Client: The target is a bacteriocin-protection protein of the YdeI/OmpD-associated family, and the binder is a nanobody.

Target sequence: MTEKELKTFCPTSRQHWRKWLQEHHASQQSVWLIYYKKKSGRPTVGYSEAVDEALCFGWIDSQAKPIDEETYRQFFSRRKPRSTWSKVNKEKVARLIAEGLMTPAGLNCIDAAKSNGSWTILDEVEALLLPPDLEQALLQSPPAKSYFLSLSRSDKRNMLQWLVLAKRPATRQRRMAELVELAGQQLKPAQFRGRKKNAKPDAPA

Starting nanobody: QLQLVESGGGLVQAGGSMRLSCAASRNLNNYFMGWHRQAPGKQRELVAKINLYSSDVADSVKGRFTISRDNTKNTVYLQMNSLKVEDTAVYYCAAGHSSTADIYWGQGTQVTVSS

This is the structural model for those sequences.
């Protein structure tokens, strides 16, 4: 219970959660939403419904934590202006728009993301398109290019996302240099190495 | 860039039927579609929704209204049966684009149910 300063809310329905958001979405920064598990039989909101309503008001979900046998909590907070938009969440907001459930607060978050580039920043990553600078760097090392192209869709996507989301040019260049150098050694950056899939690397450079 | 044009509204007696059409200027596969209505003095409300995979109607019209689509004509239909005076409203077609979240509204069509 070290996070005493954070508020909790235990809605009994989707509408109860939406009413909370209507009243507090602009004045509160975050809330721990308490769910009852299905087996409890207690009134609650569904996870998908809770995420939908949060999107309507420009809020996002994150980590869930168990409380006990019948309950768990999930952190909801205002979406930061530069947070990225997944394909799933883009589709959800499009549906919520057509259903008339989106509020001005939610629409403003979408507009901000379009204006600052965060709405589309992952489009090329999801398509596995190489940024031109990475493509040129890989051309300078045929073994690195061959290795990178041989990776799974998941590995390529994660590595491309890691590169694309670097906030500063210096960080992007360091990540690109690391990616290309390690690929030339038939290795992924350490954070992307799965256990047992690739042979344990020899002593890397 | 998506244009939506509603048609089919007008005057009908209570108990009657009417079909509204929402013609789109392009294919609707990447759009979530909804029919809304706004009665005098009330807020706009969702009446029916449809996408490629599913459709549903609001509880207030369940059993009386059906939504469907014809992809070859880029058109969404709202079939309204057993009409009641309280169904009197301007009916609007709406779309949300699945990747851009752009929102599009038609101009609306008046439905008047007389007793």
């Amino acid at each position: 219970m070290t996070e005493k300063e954070l508020k909790t809310f235990c809605p009994t329905s989707r509408q109860h959660w939406r009413k909370w958001l209507q009243e507090h979405h602009a004045s509160q920064q975050s809330v721990w939403l308490i769910y009852y598990k299905k087996k409890s039989g207690r009134p609650t909101v569904g996870y998908s419904e809770a995420v939908d309503e949060a999107l309507c008001f420009g809020w996002i979900d994150s980590q869930a934590k168990p409380i006990d046998e019948e309950t768990y909590r999930q952190f909801f907070s205002r979406r930061k202006p530069r947070s990225t938009w997944s394909k799933v969440n883009k589709e959800k907001v499009a549906r919520l728009i057509a259903e008339g459930l989106m509020t001005p607060a939610g629409l403003n978050c979408i507009d901000a993301a379009k204006s600052n580039g965060s709405w589309t920043i992952l489009d090329e990553v999801e398509a596995l398109l190489l940024p031109p600078d990475l493509e040129q760097a890989l051309l300078q090392s045929p073994p690195a290019k061959s290795y990178f192209l041989s990776l799974s869709r998941s590995d390529k996507r994660n590595m491309l996302q890691w590169l694309v989301l670097a906030k500063r040019p210096a960080t992007r260049q360091r990540r690109m240099a690391e990616l290309v150098e390690l690929a030339g050694q038939q290795l992924k950056p350490a954070q992307f190495r799965g256990r047992k899939k690739n042979a344990k690397p020899d002593a890397p450079a | 860039q998506l244009q939506l044009v509603e048609s089919g509204g007008g005057l009908v007696q209570a108990g009657g039927s009417m079909r509204l059409s929402c013609a789109a200027s392009r294919n609707l596969n990447n759009y979530f579609m909804g029919w809304h209505r706004q009665a005098p003095g009330k807020q706009r409300e969702l009446v029916a929704k449809i996408n490629l995979y599913s459709s549903d109607v609001a509880d207030s019209v369940k059993g009386r209204f059906t939504i469907s689509r014809d992809n070859t004509k880029n058109t969404v239909y709202l079939q309204m049966n057993s009409l009641k005076v309280e169904d009197t409203a301007v009916y609007y077609c709406a779309a949300g684009h699945s990747s851009t979240a752009d929102i599009y509204w038609g101009q609306g069509t008046q439905v008047t149910v007389s007793s």

Where is the site?

Consultant: It is a mostly helical patch between target K90 and D123. Both chains are numbered sequentially, with no antibody scheme. All structures and binding outcomes here are computer predictions, not measurements.

Client: The first step makes S99N and I103L in the nanobody's CDR3. The S99 backbone hydrogen-bonds to target W119, and I103 rests against target I97. Does the pair weaken binding?

Consultant: No, it is predicted to strengthen it, and both substitutions carry forward. N99 and L103 keep the same partners, so the contacts don't explain the gain.

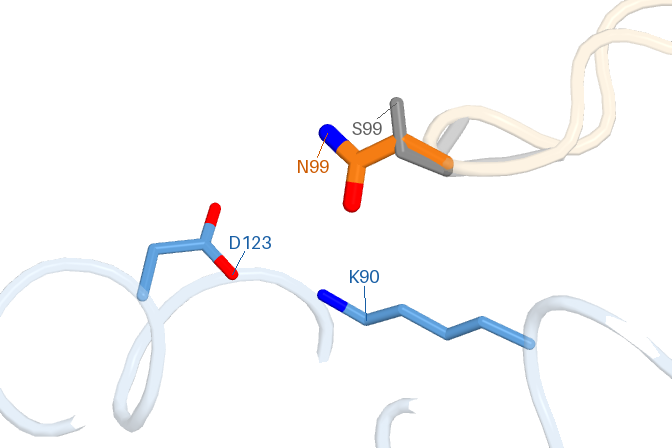
S99N near target K90 and D123, with the old side chain gray, the new one orange and target residues blue. Here and below, any dashes link polar atoms that lie close in one sampled model; the text goes by what most predictions agree on, which may be fewer bonds.

Client: Next come G34E in CDR1 and S98T in CDR3. G34 grazes target A98, while S98 brushes target K90, E91 and A94. Would this bind weaker than the best design so far, or stronger?

Consultant: Much weaker, the model predicts, and it cannot place the nanobody reliably. Glutamate may not fit where glycine sits, though this pair doesn't isolate it.

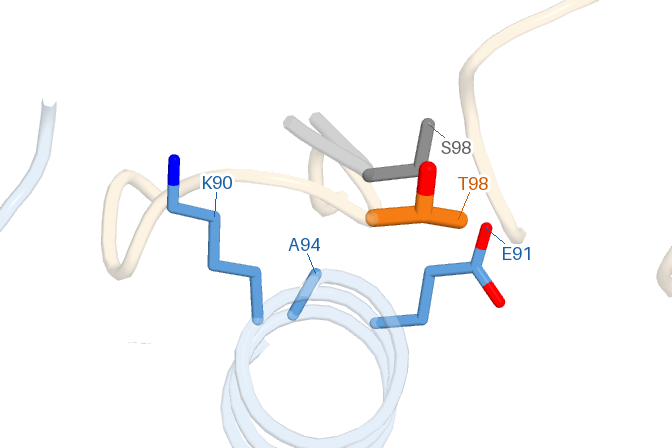
S98T near target K90, E91 and A94, overlaid on the earlier pose.

Client: What about K49N with the nanobody's A94V? K49, in CDR2, lies against target E99 and forms a salt bridge with it. Nanobody A94 just reaches target A98. Better or worse?

Consultant: Far worse in predicted binding, with no dependable complex. Neutral asparagine cannot keep the salt bridge, a plausible cause, although the bulkier valine could contribute.

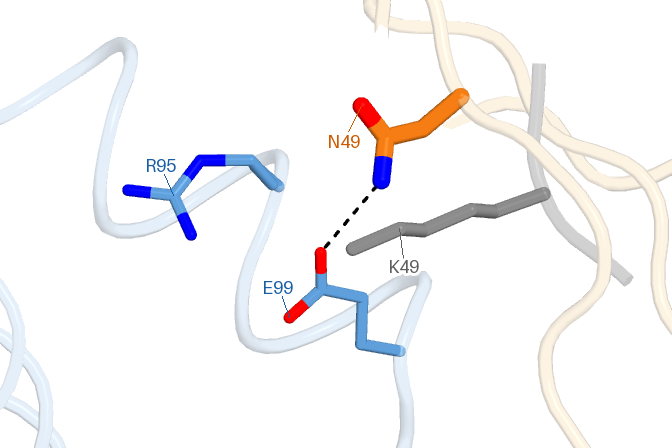
K49N beside target R95 and E99.

Client: Take G96M and S98M in CDR3. G96 skims target A94 and A98, and S98 skims target K90, E91 and A94. Does the variant retain, exceed or fall short of the best design so far?

Consultant: Its computed binding falls far short, and its placement is uncertain. Two long side chains may crowd a loop lying close to the target helix.

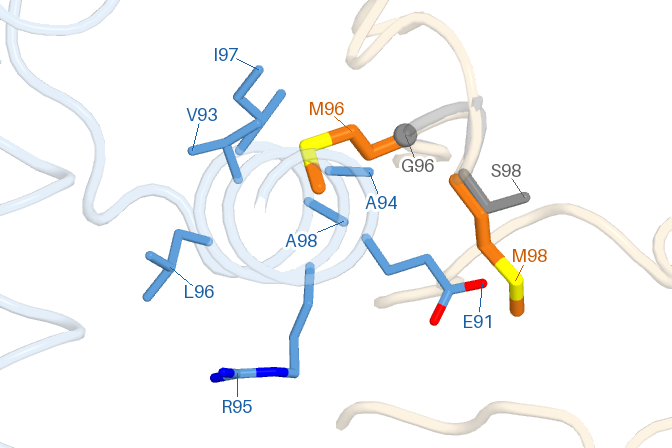
G96M and S98M on the earlier pose, near target E91, A94, I97 and A98.

Client: I'm tempted to drop M33I with L103M from the panel. M33, in CDR1, only grazes target A98, and L103 sits against target I97. Would I miss a better binder?

Consultant: Yes, keep it. It is predicted to bind better and becomes the best design so far, carrying I33, N99 and M103. I33 still makes little contact, while M103 reaches both target I97 and L107. Flexible methionine may cover that hydrophobic patch more fully, but either substitution could supply the gain.

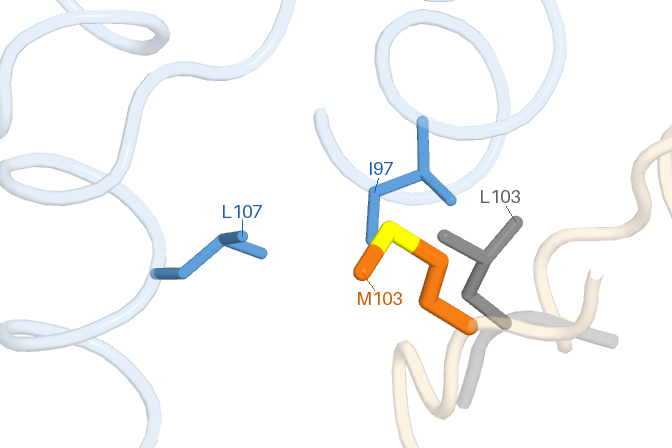
L103M beside target I97 and L107.

Client: Now I33M and G96I. I33 lightly contacts target A98, and G96 now brushes target A94, I97 and A98. Is the pair neutral for binding?

Consultant: No, it is predicted to be very detrimental, leaving no reliable pose. Earlier designs accommodate M33, so the bulk of isoleucine at 96 is the likelier problem.

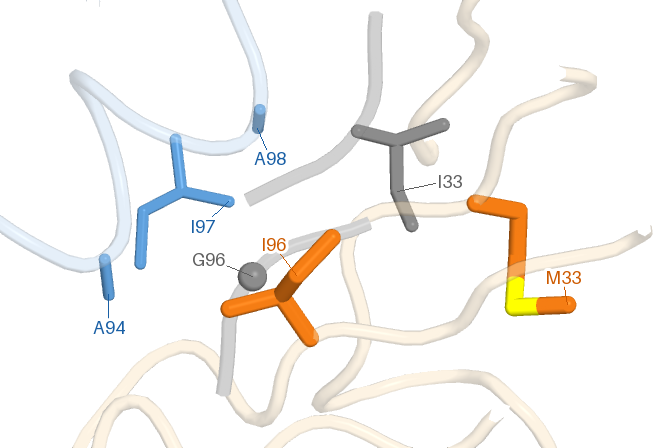
G96I and I33M near target A94, I97 and A98.

Client: G96V replaces that same glycine beside target A94, I97 and A98. It comes with N99S, where the backbone bonds to target W119. Does this weaken binding?

Consultant: No, modelled binding looks unaffected, so the best design so far stands. V96 packs against all three residues, and S99 keeps the bond. Nanobody A101 trades target I110 for A94, while nanobody F32 and H36 lose their packing with target E91 and E99, respectively. Gains and losses may cancel.

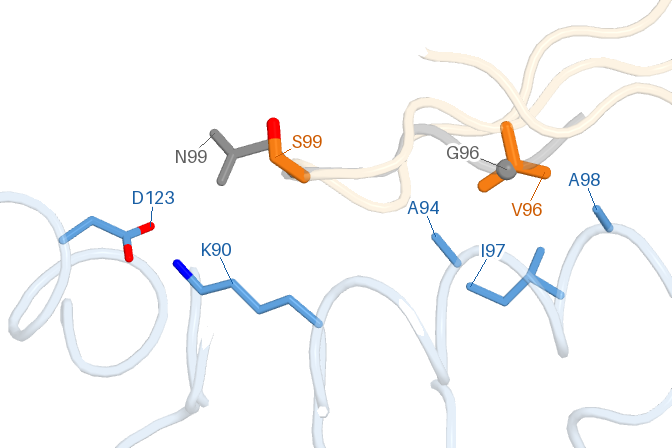
G96V and N99S with target K90, A94, I97, A98 and D123.

Client: And G96A with S98T? G96 has those same light contacts, and S98 grazes target K90, E91 and A94. Weaker or stronger?

Consultant: Probably neither. Predicted binding is roughly equal, and the pair is not kept. A96 nestles against target A94, I97 and A98, while T98 stays marginal. Nanobody A101 again swaps target I110 for A94, and M103 loses target L107, suggesting that filling this space shifts the loop. Tolerance of S98T here also points toward G34E as the earlier trouble.

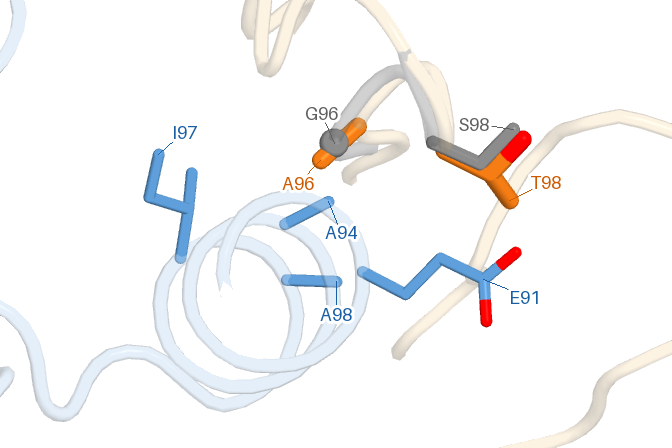
G96A and S98T near target E91, A94, I97 and A98.

Client: G96P changes that glycine by the helix again, alongside T100A. The T100 backbone hydrogen-bonds to target K114. Would this bind better or worse?

Consultant: Much worse, by prediction, with no trustworthy arrangement. Alanine can in principle keep a backbone bond, so I suspect proline's ring distorts the loop, though the two effects aren't separated.

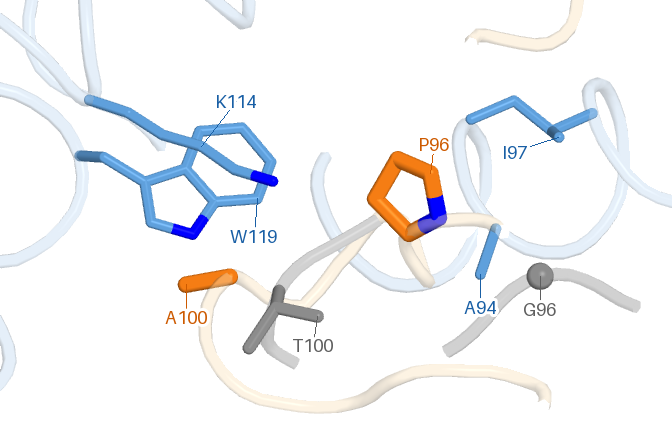
T100A and G96P with target A94, I97, K114 and W119.

Client: Consider F32Y and G96W. F32, in CDR1, lies across target E91, A94 and R95, and G96 skims target A94, I97 and A98. Does binding hold, rise or fall short?

Consultant: It is expected to fall far short, and no convincing complex emerges. Tryptophan is probably too large for position 96, which obscures any effect of tyrosine's added hydroxyl.

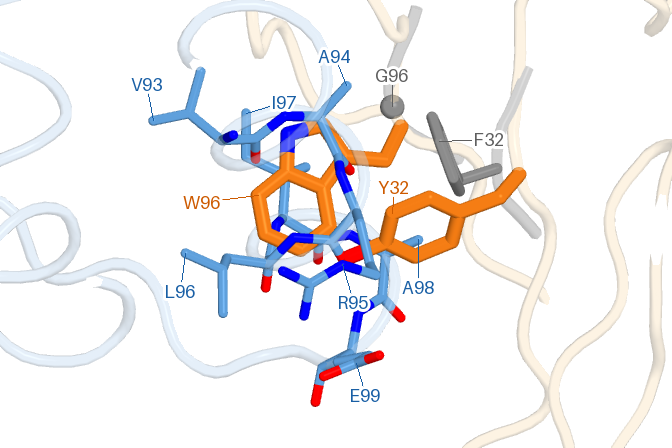
F32Y and G96W overlaid on the earlier pose, along target V93 to E99.

Client: I might skip F32H with N99E. F32 covers target E91, A94 and R95, and N99 has the backbone bond to target W119. Would I be passing up an improvement?

Consultant: No, it is predicted to bind about the same, so nothing carries forward. H32 stays against target A94 and R95, and both it and nanobody S98 hydrogen-bond to target E91. Histidine's flat ring seems able to stand in for phenylalanine. E99 preserves the W119 bond, as a backbone contact allows.

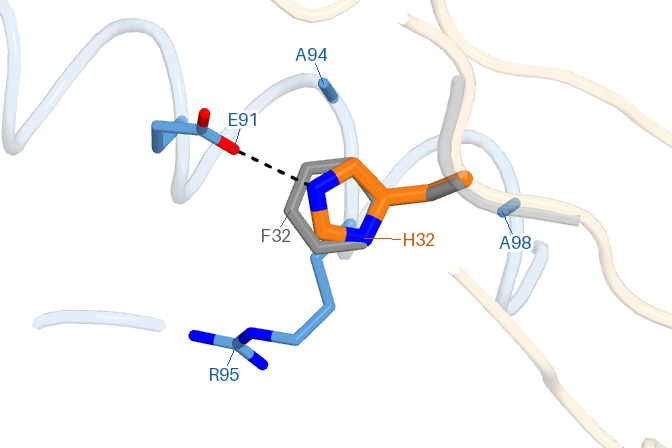
F32H beside target E91, A94, R95 and A98.

Client: F32V and N99Y replace the same ring on the helix and the same partner of target W119. Is that a neutral change?

Consultant: No, computed binding drops sharply. V32 meets target A94, R95 and A98 but loses E91. Y99 keeps the backbone bond, and nanobody A101 gains target V93. A small branched side chain may be a poor replacement for a broad ring, though Y99 could share the blame.

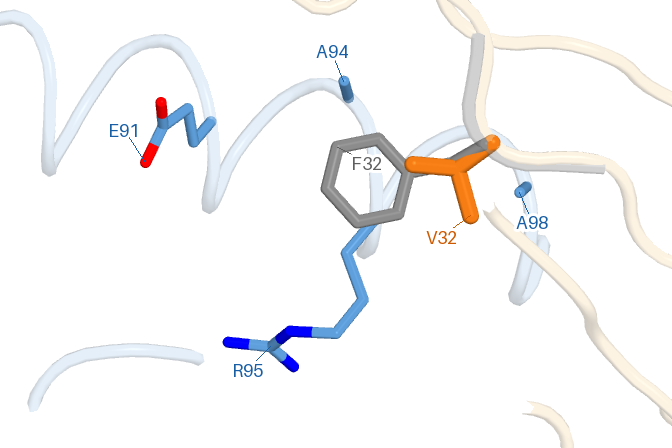
F32V beside target E91, A94, R95 and A98.

Client: Another step pairs F32H with S98T. F32 rests on target E91, A94 and R95, while S98 just brushes target K90, E91 and A94. Does it weaken binding?

Consultant: No, predicted binding is about level, and the best design so far stays. H32 keeps all three contacts and adds a hydrogen bond to target E91, while T98 settles against target E91 and A94. The extra contacts bring no clear benefit.

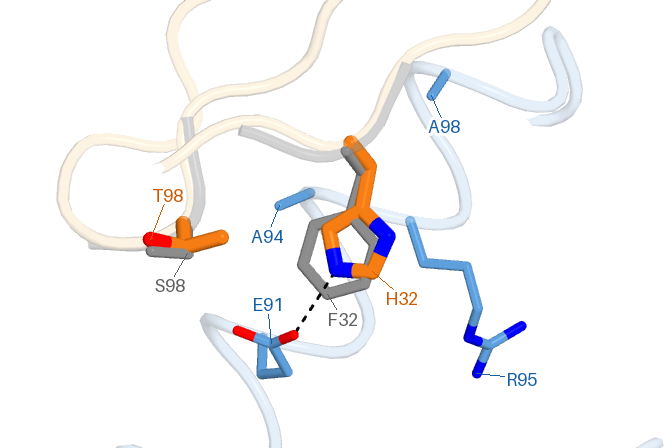
F32H and S98T with target E91, A94, R95 and A98.

Client: What of F32V with M103L? F32 has those three helix contacts, and M103 spans target I97 and L107. Weaker or stronger?

Consultant: Far weaker, according to the model, with no secure placement. An earlier design accommodates L103, and both V32 variants fare badly, so losing the ring is the likelier cause.

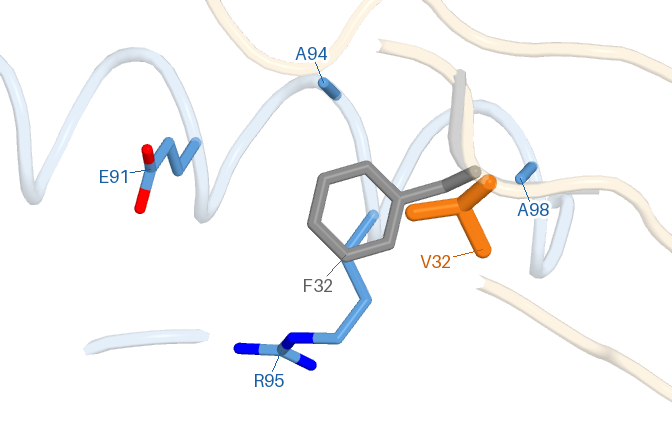
F32V on the earlier pose, near target E91, A94, R95 and A98.

Client: Now A95M and A101V in CDR3. A95 grazes target I97 and A98, and A101 tucks against target I110 and W119. Better or worse?

Consultant: Predicted binding is much worse, and the pose is unresolved. Both substitutions enlarge an alanine, so crowding at either position is plausible.

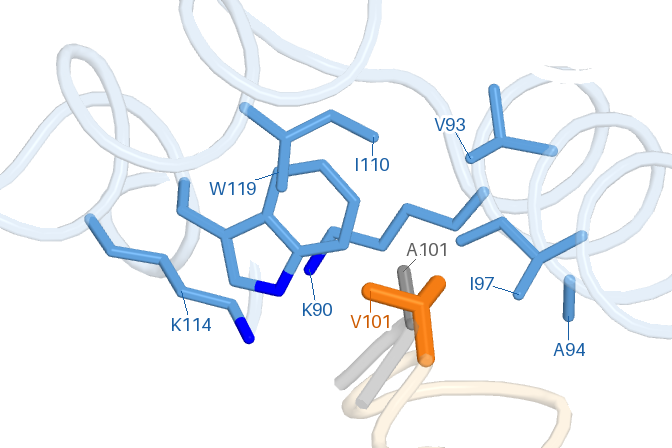
A101V among target V93, I97, I110, K114 and W119.

Client: Take H97T and D102P, also in CDR3. H97 lightly touches target A94, and D102 forms a salt bridge with target K114. Does this match, exceed or fall short of the best design so far?

Consultant: It falls far short in predicted binding, without a credible pose. Proline removes the charge that pairs with target K114 and restricts the backbone. Either could matter, as could H97T.

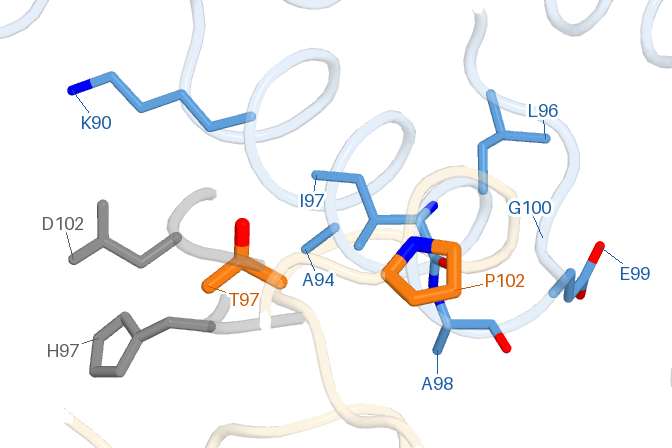
H97T and D102P overlaid on the earlier pose, near target K90, A94, I97 and A98.

Client: Which design ranks best overall?

Consultant: The one from the fifth step, differing from the start by M33I, S99N and I103M. It is predicted to bind far better than the start, with a confidently modelled interface.

Its sequence: QLQLVESGGGLVQAGGSMRLSCAASRNLNNYFIGWHRQAPGKQRELVAKINLYSSDVADSVKGRFTISRDNTKNTVYLQMNSLKVEDTAVYYCAAGHSNTADMYWGQGTQVTVSS

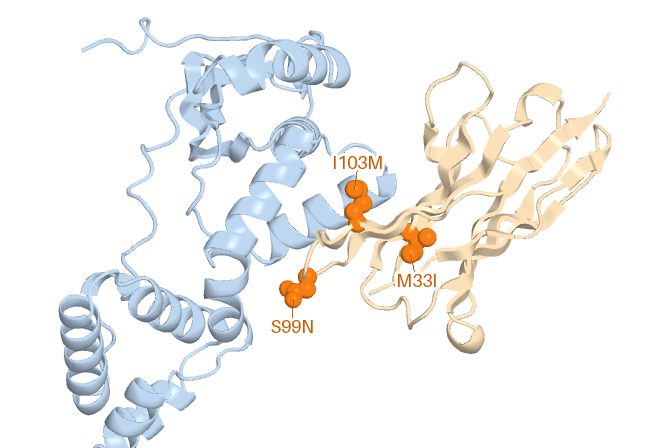
The whole final complex, with the target pale blue, the nanobody pale orange and side chains that differ from the start as orange spheres.

Client: So what does this target want from a binder?

Consultant: The predictions favor hydrophobic packing flanked by two salt bridges: nanobody K49 to target E99, and nanobody D102 to target K114. The best design has methionine at 103 against target I97 and L107, and a small alanine at 101 against target I110 and W119. Position 32 suits a flat ring, phenylalanine or histidine, over target E91, A94 and R95.

Framework H36 and L46 lie against target E99, with H36 also bonding to the backbone of target A98, though neither is varied here. Nanobody positions 99 and 100 bond through their backbones to target W119 and K114, and 99 accepts asparagine, serine or glutamate.

At nanobody 96, glycine suffices, and alanine or valine is tolerated. The predictions argue against anything larger or proline there, valine at 32, added bulk at the small residues facing the target, and loss of either salt bridge. Because every step changes two residues, these single-position preferences remain inferences.